# Nanobody design against a FeoA family protein from Hydrogenobaculum

Target, a FeoA family protein from unclassified Hydrogenobaculum: MRLVEATQDKELKIKGYVVKGHNENPGWKRKLISMGIVPGVSVKILRKDDRNMILKVYNSRISICNCLADKVEVE

Starting nanobody, numbered sequentially along the chain: QVQLQESGGGLVQPGGSLRLSCAASGTLISEHYMGWYRQAPGKERELVASIESEGDTYYAESVEGRFTISRDNVKNTLYLQMNSLKPEDTAMYYCRDFQANSWGQGTQVTVSS

Predicted structure:
Amino acid sequence: MRLVEATQDKELKIKGYVVKGHNENPGWKRKLISMGIVPGVSVKILRKDDRNMILKVYNSRISICNCLADKVEVE
Amino acid sequence: QVQLQESGGGLVQPGGSLRLSCAASGTLISEHYMGWYRQAPGKERELVASIESEGDTYYAESVEGRFTISRDNVKNTLYLQMNSLKPEDTAMYYCRDFQANSWGQGTQVTVSS
């Protein structure tokens, strides 16, 4: 399922990215990787609204837009 | 305890090449998302390259075509082959194990004439 659709306050494991076509160098993928949002890492949604969410990644809280969360698959 | 030890940095002229190594212990890099970051003086640490457990790679636009990330699962070692080096590649280079959220101590790369 997409991270943007995932249940709040549940431990989620990053499965991968929604990549259309070839593996270009999109800025959104670099941003996700830099934040530690990569396959095999666990995250939790702490808050979300109609535009953004706050994620717990490791011991940090980060804000991402729902547009970015829609590019991430979780399980 | 996860430990990551970088090596292979040094002084090199523009256009030159270096190969960085990151020897890992306490973790299996074959099963983890691994990456190289760099930090130049006065700048933030930035992602350079990464490799998934299944082998897919990512490169920053500034290094694509010049740098190659790879690993040797038998030696449990991550590599960064850096070709066509430029002065702007001068930085401290760090290895990262993403699942362990662990970093090495860094190895200095200096590109100057």
């Amino acid at each position: 399922m997409r991270l943007v659709e995932a249940t709040q306050d549940k431990e989620l494991k990053i499965k991968g990215y929604v990549v259309k076509g070839h593996n270009e160098n999109p800025g959104w993928k670099r941003k996700l990787i830099s934040m530690g949002i990569v396959p095999g890492v666990s995250v939790k949604i702490l808050r979300k609204d109609d535009r953004n969410m706050i994620l717990k990644v490791y011991n940090s809280r980060i804000s991402i837009c729902n547009c970015l969360a829609d590019k991430v698959e979780v399980e | 305890q996860v430990q990551l030890q970088e090596s292979g940095g040094g002084l090199v002229q523009p256009g030159g090449s270096l190969r960085l190594s990151c020897a890992a212990s306490g973790t299996l890099i074959s099963e983890h998302y691994m990456g190289w970051y760099r930090q130049a003086p006065g700048k933030e640490r930035e992602l350079v390259a990464s490799i998934e457990s299944e082998g897919d790679t990512y490169y920053a636009e500034s290094v694509e075509g010049r740098f190659t990330i790879s690993r040797d699962n038998v030696k449990n070692t991550l590599y960064l082959q850096m070709n066509s080096l430029k002065p702007e590649d001068t930085a401290m280079y760090y290895c990262r194990d993403f699942q362990a959220n662990s970093w090495g101590q860094g190895t200095q790369v200096t590109v100057s004439s």

All structures and binding effects here are model predictions, and experiments might show something different.

## Trial 1: Y58D

Y58D, in the binder's CDR2, made predicted binding far weaker than that of the starting template. The tyrosine had rested against target N25, K29, R30 and I33, whereas the mutant could not be placed reliably. Despite the positive charges nearby, aspartate was probably too short and polar to cover this helical surface.

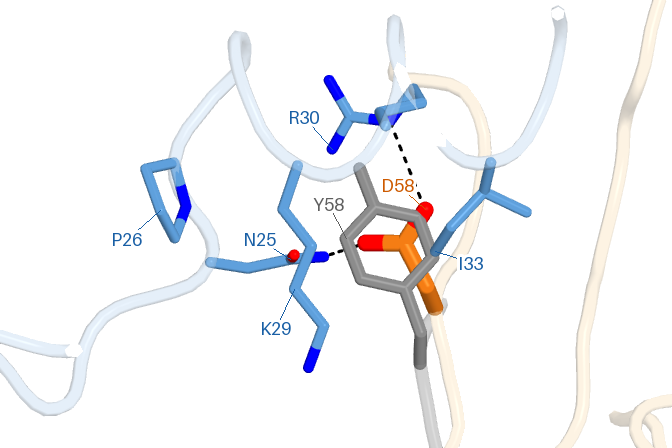
Binder Y58D near target N25, K29, R30 and I33, with the old side chain gray, the new one orange and target residues blue. In every panel, a dashed line is a polar contact in that particular model; only those that persist from model to model count as bonds in the text.

## Trial 2: Y33F/Y58F/F98N

The calculation disfavored Y33F/Y58F/F98N. Binder F33 in CDR1 kept the tyrosine's contacts, and F58 lost only target N25. In CDR3, F98 had touched target I33, G36 and V38, but asparagine reached only V38. The binder shifted, losing its E46 salt bridge to target R30 and its Q99 hydrogen bond to target P39. Removing the ring at 98 was a plausible cause, though it was not tested alone.

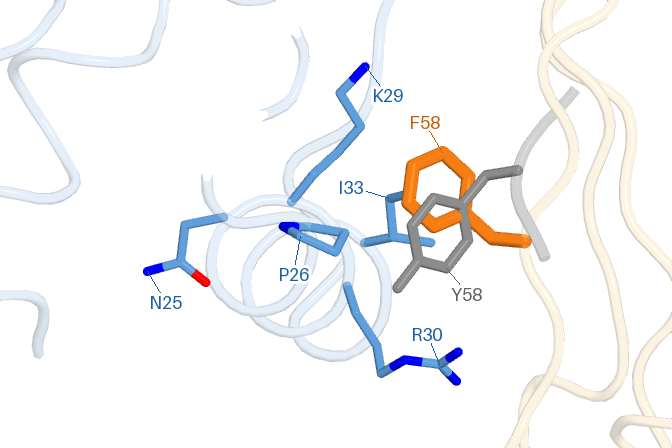
Binder Y58F beside target N25, K29, R30 and I33.

## Trial 3: Y33F/F98Y

With Y33F/F98Y, predicted binding was stronger, and this design became the template. Binder F33 still lay against target I33, V38 and P39. Y98 preserved the phenylalanine's contacts and added a hydrogen bond to the backbone of target I33. A ring with a polar tip may suit this mix of nonpolar side chains and exposed backbone, although the gain belonged to the pair.

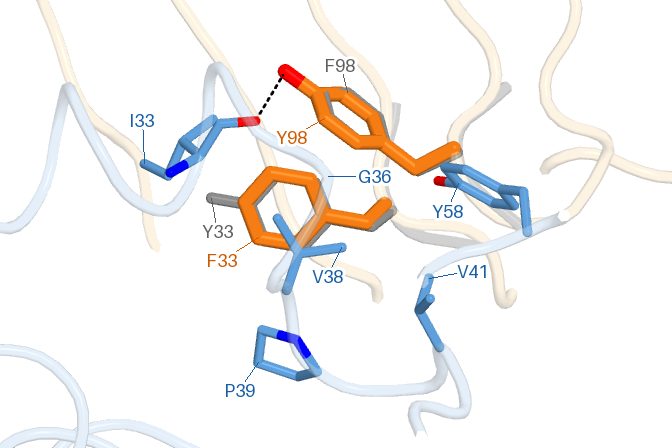
Binder F98Y and Y33F with target I33, G36, V38 and P39.

## Trial 4: E52Y/Y58E/Q99W

E52Y/Y58E/Q99W was strongly disfavored by the calculation. The binder adopted a different pose, with Y52 against target R2. W99 gave up the glutamine's hydrogen bond to target P39 and met N66, C67 and D70 instead. Binder E58 made no lasting contact where tyrosine had covered target R30 and I33. The new contacts apparently could not make up for the original site.

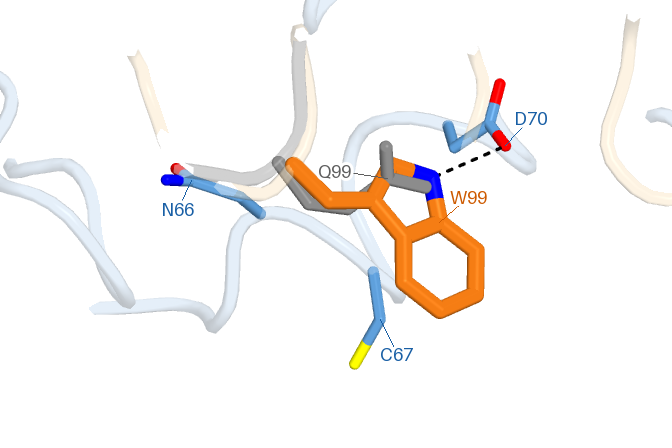
Binder Q99W near target N66, C67 and D70, with the old binder laid onto the new pose.

## Trial 5: Y58L/Y59P/Q99H

Y58L/Y59P/Q99H gave stronger predicted binding, and all three mutations were carried forward. Binder L58 moved off target I33 to sit against P26, K29 and R30, whose long side chains offer nonpolar surface. P59 formed a backbone hydrogen bond to target R30, where tyrosine had made no stable contact. H99 kept the bond to the target P39 backbone and also touched G40, while binder E52 gained a salt bridge with target K29. The individual contributions were not separated.

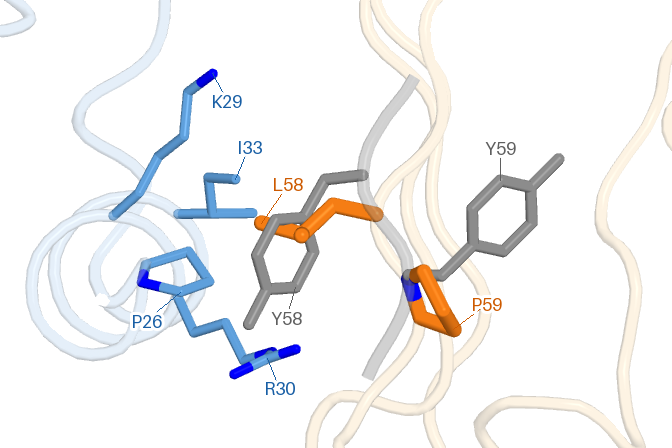
Binder Y58L and Y59P beside target P26, K29, R30 and I33.

## Trial 6: F33L/Y98Q/H99T

Predicted binding was much weaker with F33L/Y98Q/H99T. Binder L33 no longer reached target P39, and Q98 kept the tyrosine's hydrogen bonds but lost target G36. T99 only grazed the surface, without the histidine's bond to target P39. Losing three rings probably left this patch poorly covered, and new framework contacts from binder Y37 and L47 did not compensate.

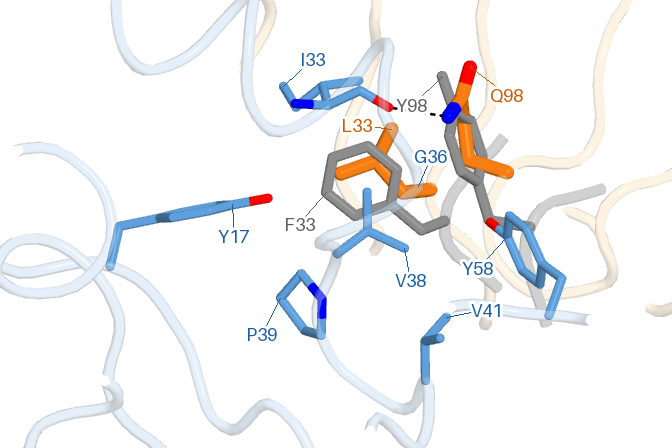
Binder Y98Q and F33L with target I33, G36, V38 and P39.

## Trial 7: R96P/Y98F

The calculation strongly disfavored R96P/Y98F. Binder R96 had only brushed the target, and proline made no persistent contact. F98 lost both of the tyrosine's hydrogen bonds and touched target V38 and V41 instead of I33, G36 and V38. Binder H99 also lost its bond to target P39. Since the starting design had accommodated F98, proline may have added to the damage by distorting the base of CDR3.

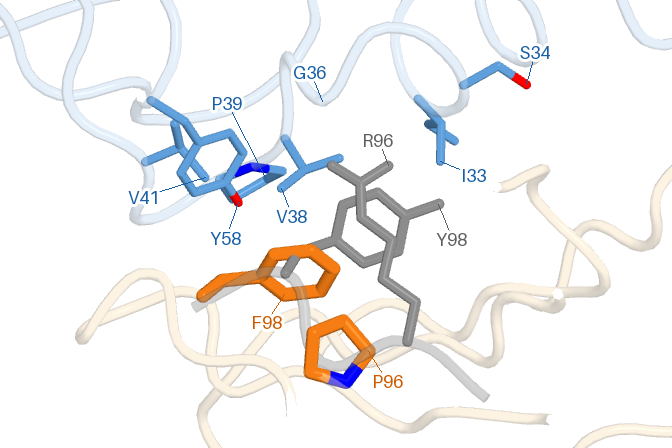
Binder Y98F and R96P near target I33, G36, V38 and V41.

## Trial 8: F33R/R96K/Y98D

F33R/R96K/Y98D left predicted binding far weaker, with no dependable binding position. The lysine was a conservative change at the edge of the interface. The other mutations put charges in place of the two rings covering target I33 and V38, probably a poor match for these nonpolar side chains.

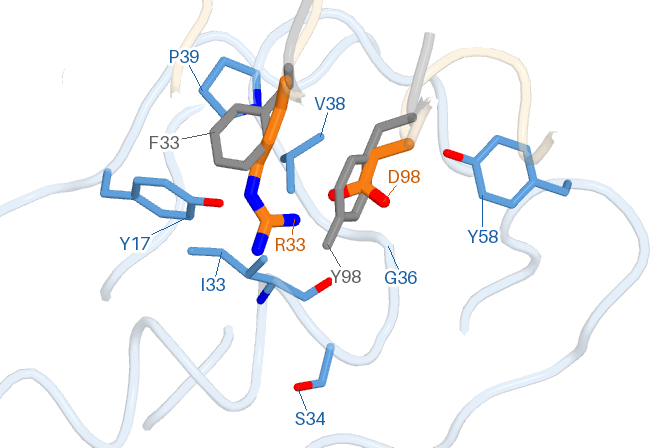
Binder F33R and Y98D near target I33, V38 and P39, with the variant laid onto the earlier design's pose.

## Trial 9: S50L/L58N/N101L

S50L/L58N/N101L was heavily disfavored by the calculation, which could not settle on a complex. In the template, binder S50 had skimmed target I33, L58 had covered target P26, K29 and R30, and N101 had touched target Y58. A short polar residue at binder 58 echoed trial 1, but crowding by either new leucine was also possible.

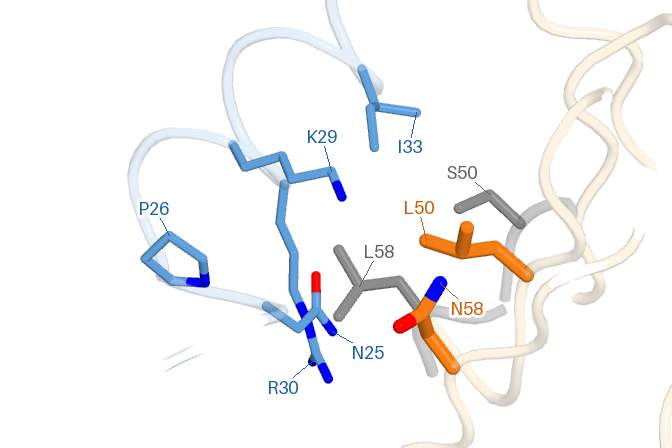
Binder L58N and S50L near target P26, K29, R30 and I33.

## Trial 10: P59R

P59R left predicted binding about the same, so proline stayed. The backbone hydrogen bond from binder 59 moved from target R30 to N25. Binder Y37 gained bonds to the backbone of target I33 and S34, while L58 lost target P26. Because position 59 bonded through its main chain, its side chain probably mattered little.

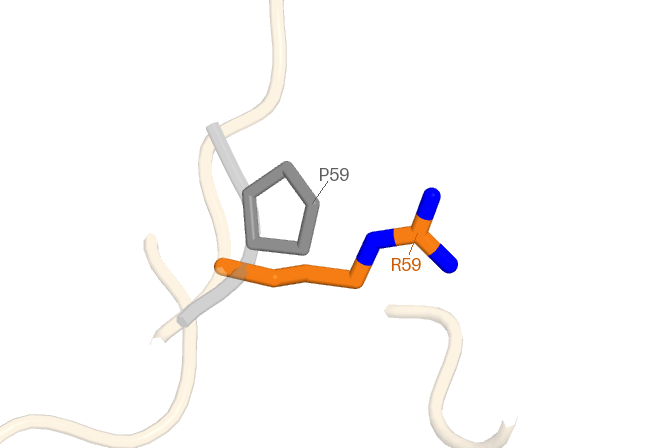
Binder P59R, with no target residue close enough to be drawn.

## Trial 11: L58I

The calculation neither favored nor disfavored L58I, and leucine was retained. Isoleucine touched target N25 in place of P26, K29 and R30. Binder Y37 and L47 engaged target S34, and binder E61 formed a salt bridge with target R30, possibly offsetting the lost contacts.

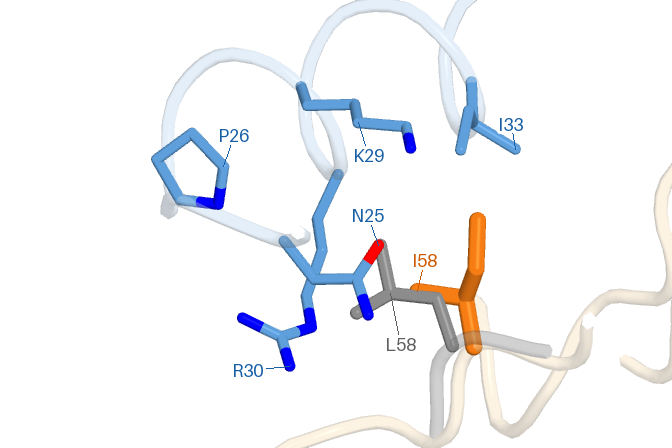
Binder L58I with target N25, P26, K29 and R30.

## Trial 12: R96L

With R96L, predicted binding was essentially unchanged, and the template stood. The arginine's faint contacts with target I33, S34, G36 and Y58 disappeared, and binder Y37 again bonded to the target backbone. The arginine thus seemed dispensable, suggesting that any harm from proline in trial 7 came from its backbone constraints.

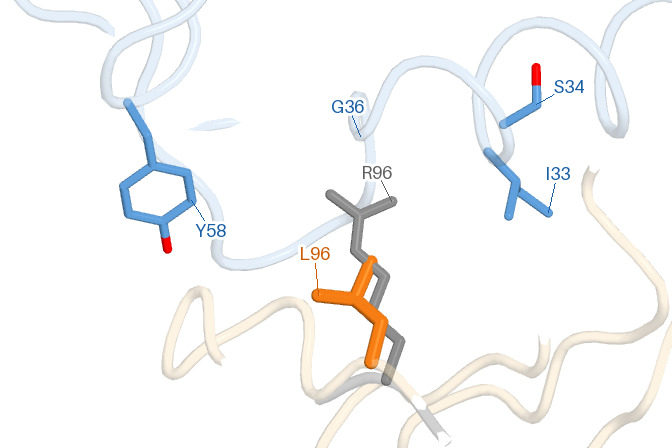
Binder R96L near target I33, S34, G36 and Y58.

## Trial 13: N101W

N101W, in CDR3, was favored by the calculation and entered the template. Asparagine had touched only target Y58, whereas tryptophan spanned target G36, V57 and Y58 and hydrogen-bonded to S60. Its broad ring and NH group probably suited this nonpolar patch with a polar edge. Binder Y98 lost its backbone bond to target Y58, and binder L58 lost target P26. Binder Y37 gained backbone bonds, but these had also appeared in trials with no predicted benefit.

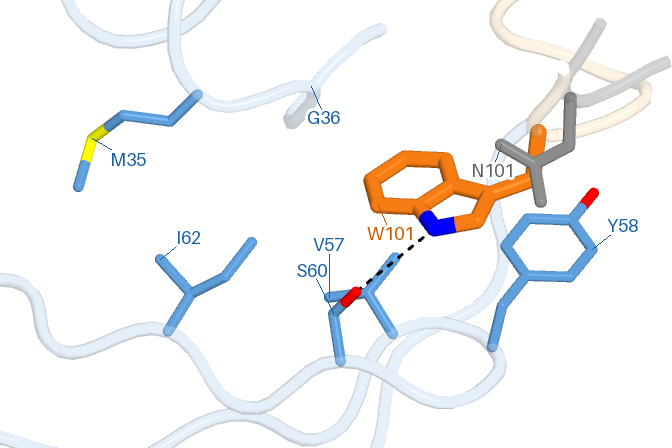
Binder N101W with target G36, V57, Y58 and S60.

## Trial 14: L28T/E31D/P59Y

L28T/E31D/P59Y made little difference to predicted binding and was not kept. Binder positions 28 and 31, in CDR1, had no consistent target contact before or after. Y59 only grazed target R30, so the proline's backbone hydrogen bond appeared to be expendable.

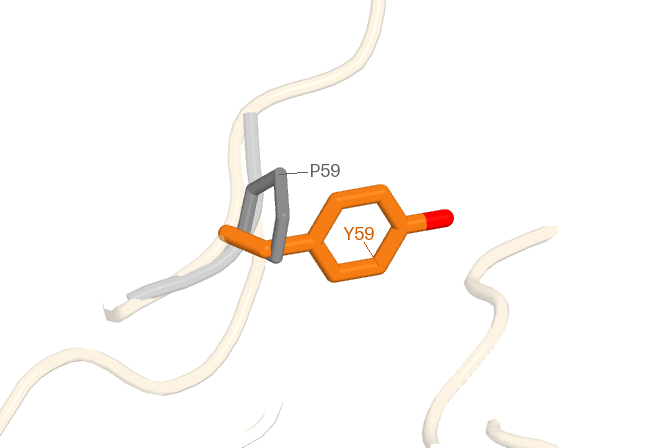
Binder P59Y, with no target residue near enough to be shown.

## Trial 15: Y98R/W101N

Predicted binding became far weaker with Y98R/W101N, and the binder could not be positioned with confidence. The pair removed the rings covering target I33, G36, V38, V57 and Y58. Earlier templates had docked with N101, so arginine against the nonpolar surface at target I33 and V38 was the likelier reason for the lost pose.

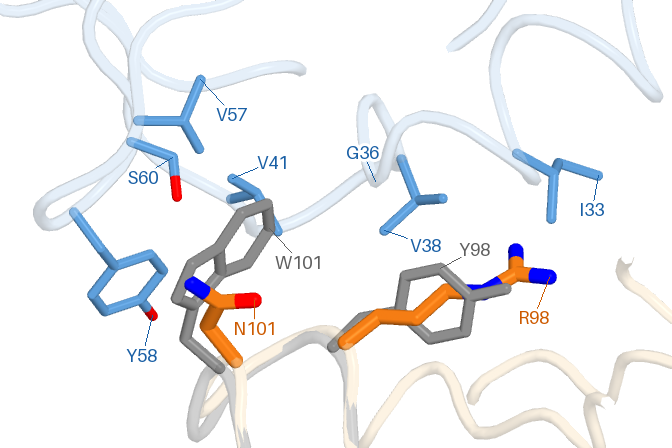
Binder Y98R and W101N near target I33, V38, V57 and Y58, with the variant laid onto the earlier design's pose.

## Trial 16: L58Y/H99Q/W101N

L58Y/H99Q/W101N, which restored three starting residues, was disfavored by the calculation. Binder Y58 touched target N25, K29 and I33 and hydrogen-bonded to K29, but the binder's E52 salt bridge and P59 backbone bond were lost. Q99 kept its hydrogen bonds while losing target G40, and N101 again reached only target Y58. Given trial 13, removing the tryptophan probably explained at least part of the decline.

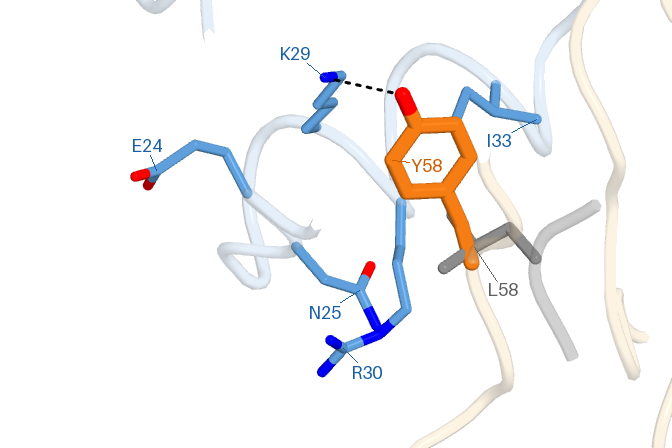
Binder L58Y beside target N25, K29 and I33.

## Final design

The best design came from trial 13 and carried Y33F/Y58L/Y59P/F98Y/Q99H/N101W. Its predicted binding was far stronger than that of the starting nanobody, and its interface was modelled with confidence.

Final sequence: QVQLQESGGGLVQPGGSLRLSCAASGTLISEHFMGWYRQAPGKERELVASIESEGDTLPAESVEGRFTISRDNVKNTLYLQMNSLKPEDTAMYYCRDYHAWSWGQGTQVTVSS

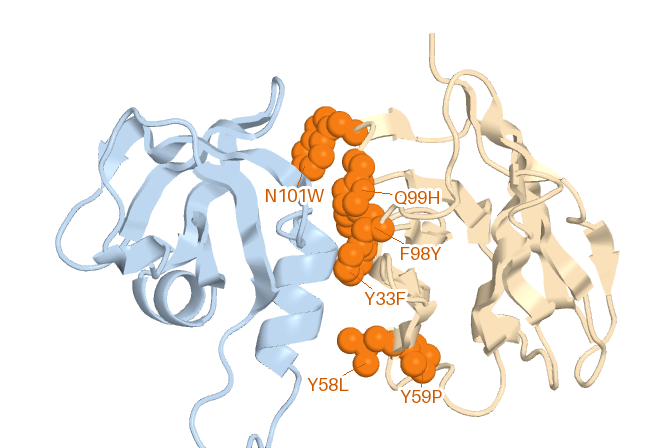
The whole final complex, with the target pale blue, the binder pale orange and the side chains that differ from the start as orange spheres.

## What the target wants from a binder

The predictions favored rings over the target's nonpolar surface. Binder F33 and Y98 covered target I33 and V38, with Y98 also bonding to the I33 backbone, and binder H99 bonded to the backbone of target P39. Tryptophan at binder 101, against target G36, V57, Y58 and S60, was the only mutation shown to strengthen predicted binding on its own.

Along the target's helix, the calculation favored a hydrophobic residue at binder 58, with leucine and isoleucine about equal. In the final model, salt bridges to target K29 and R30 came from binder E52 and E61, while framework Y37 and L47 met target I33 and S34. Binder positions 28, 31 and 59 tolerated the changes tried, and 96 accepted leucine.

The predictions argued against acidic or short polar residues at binder 58, and against replacing the rings at 33 and 98, especially with charged side chains. Proline at 96 and tryptophan or threonine at 99 also appeared only in strongly disfavored designs. Apart from Y58D, these warnings rested on combined mutations.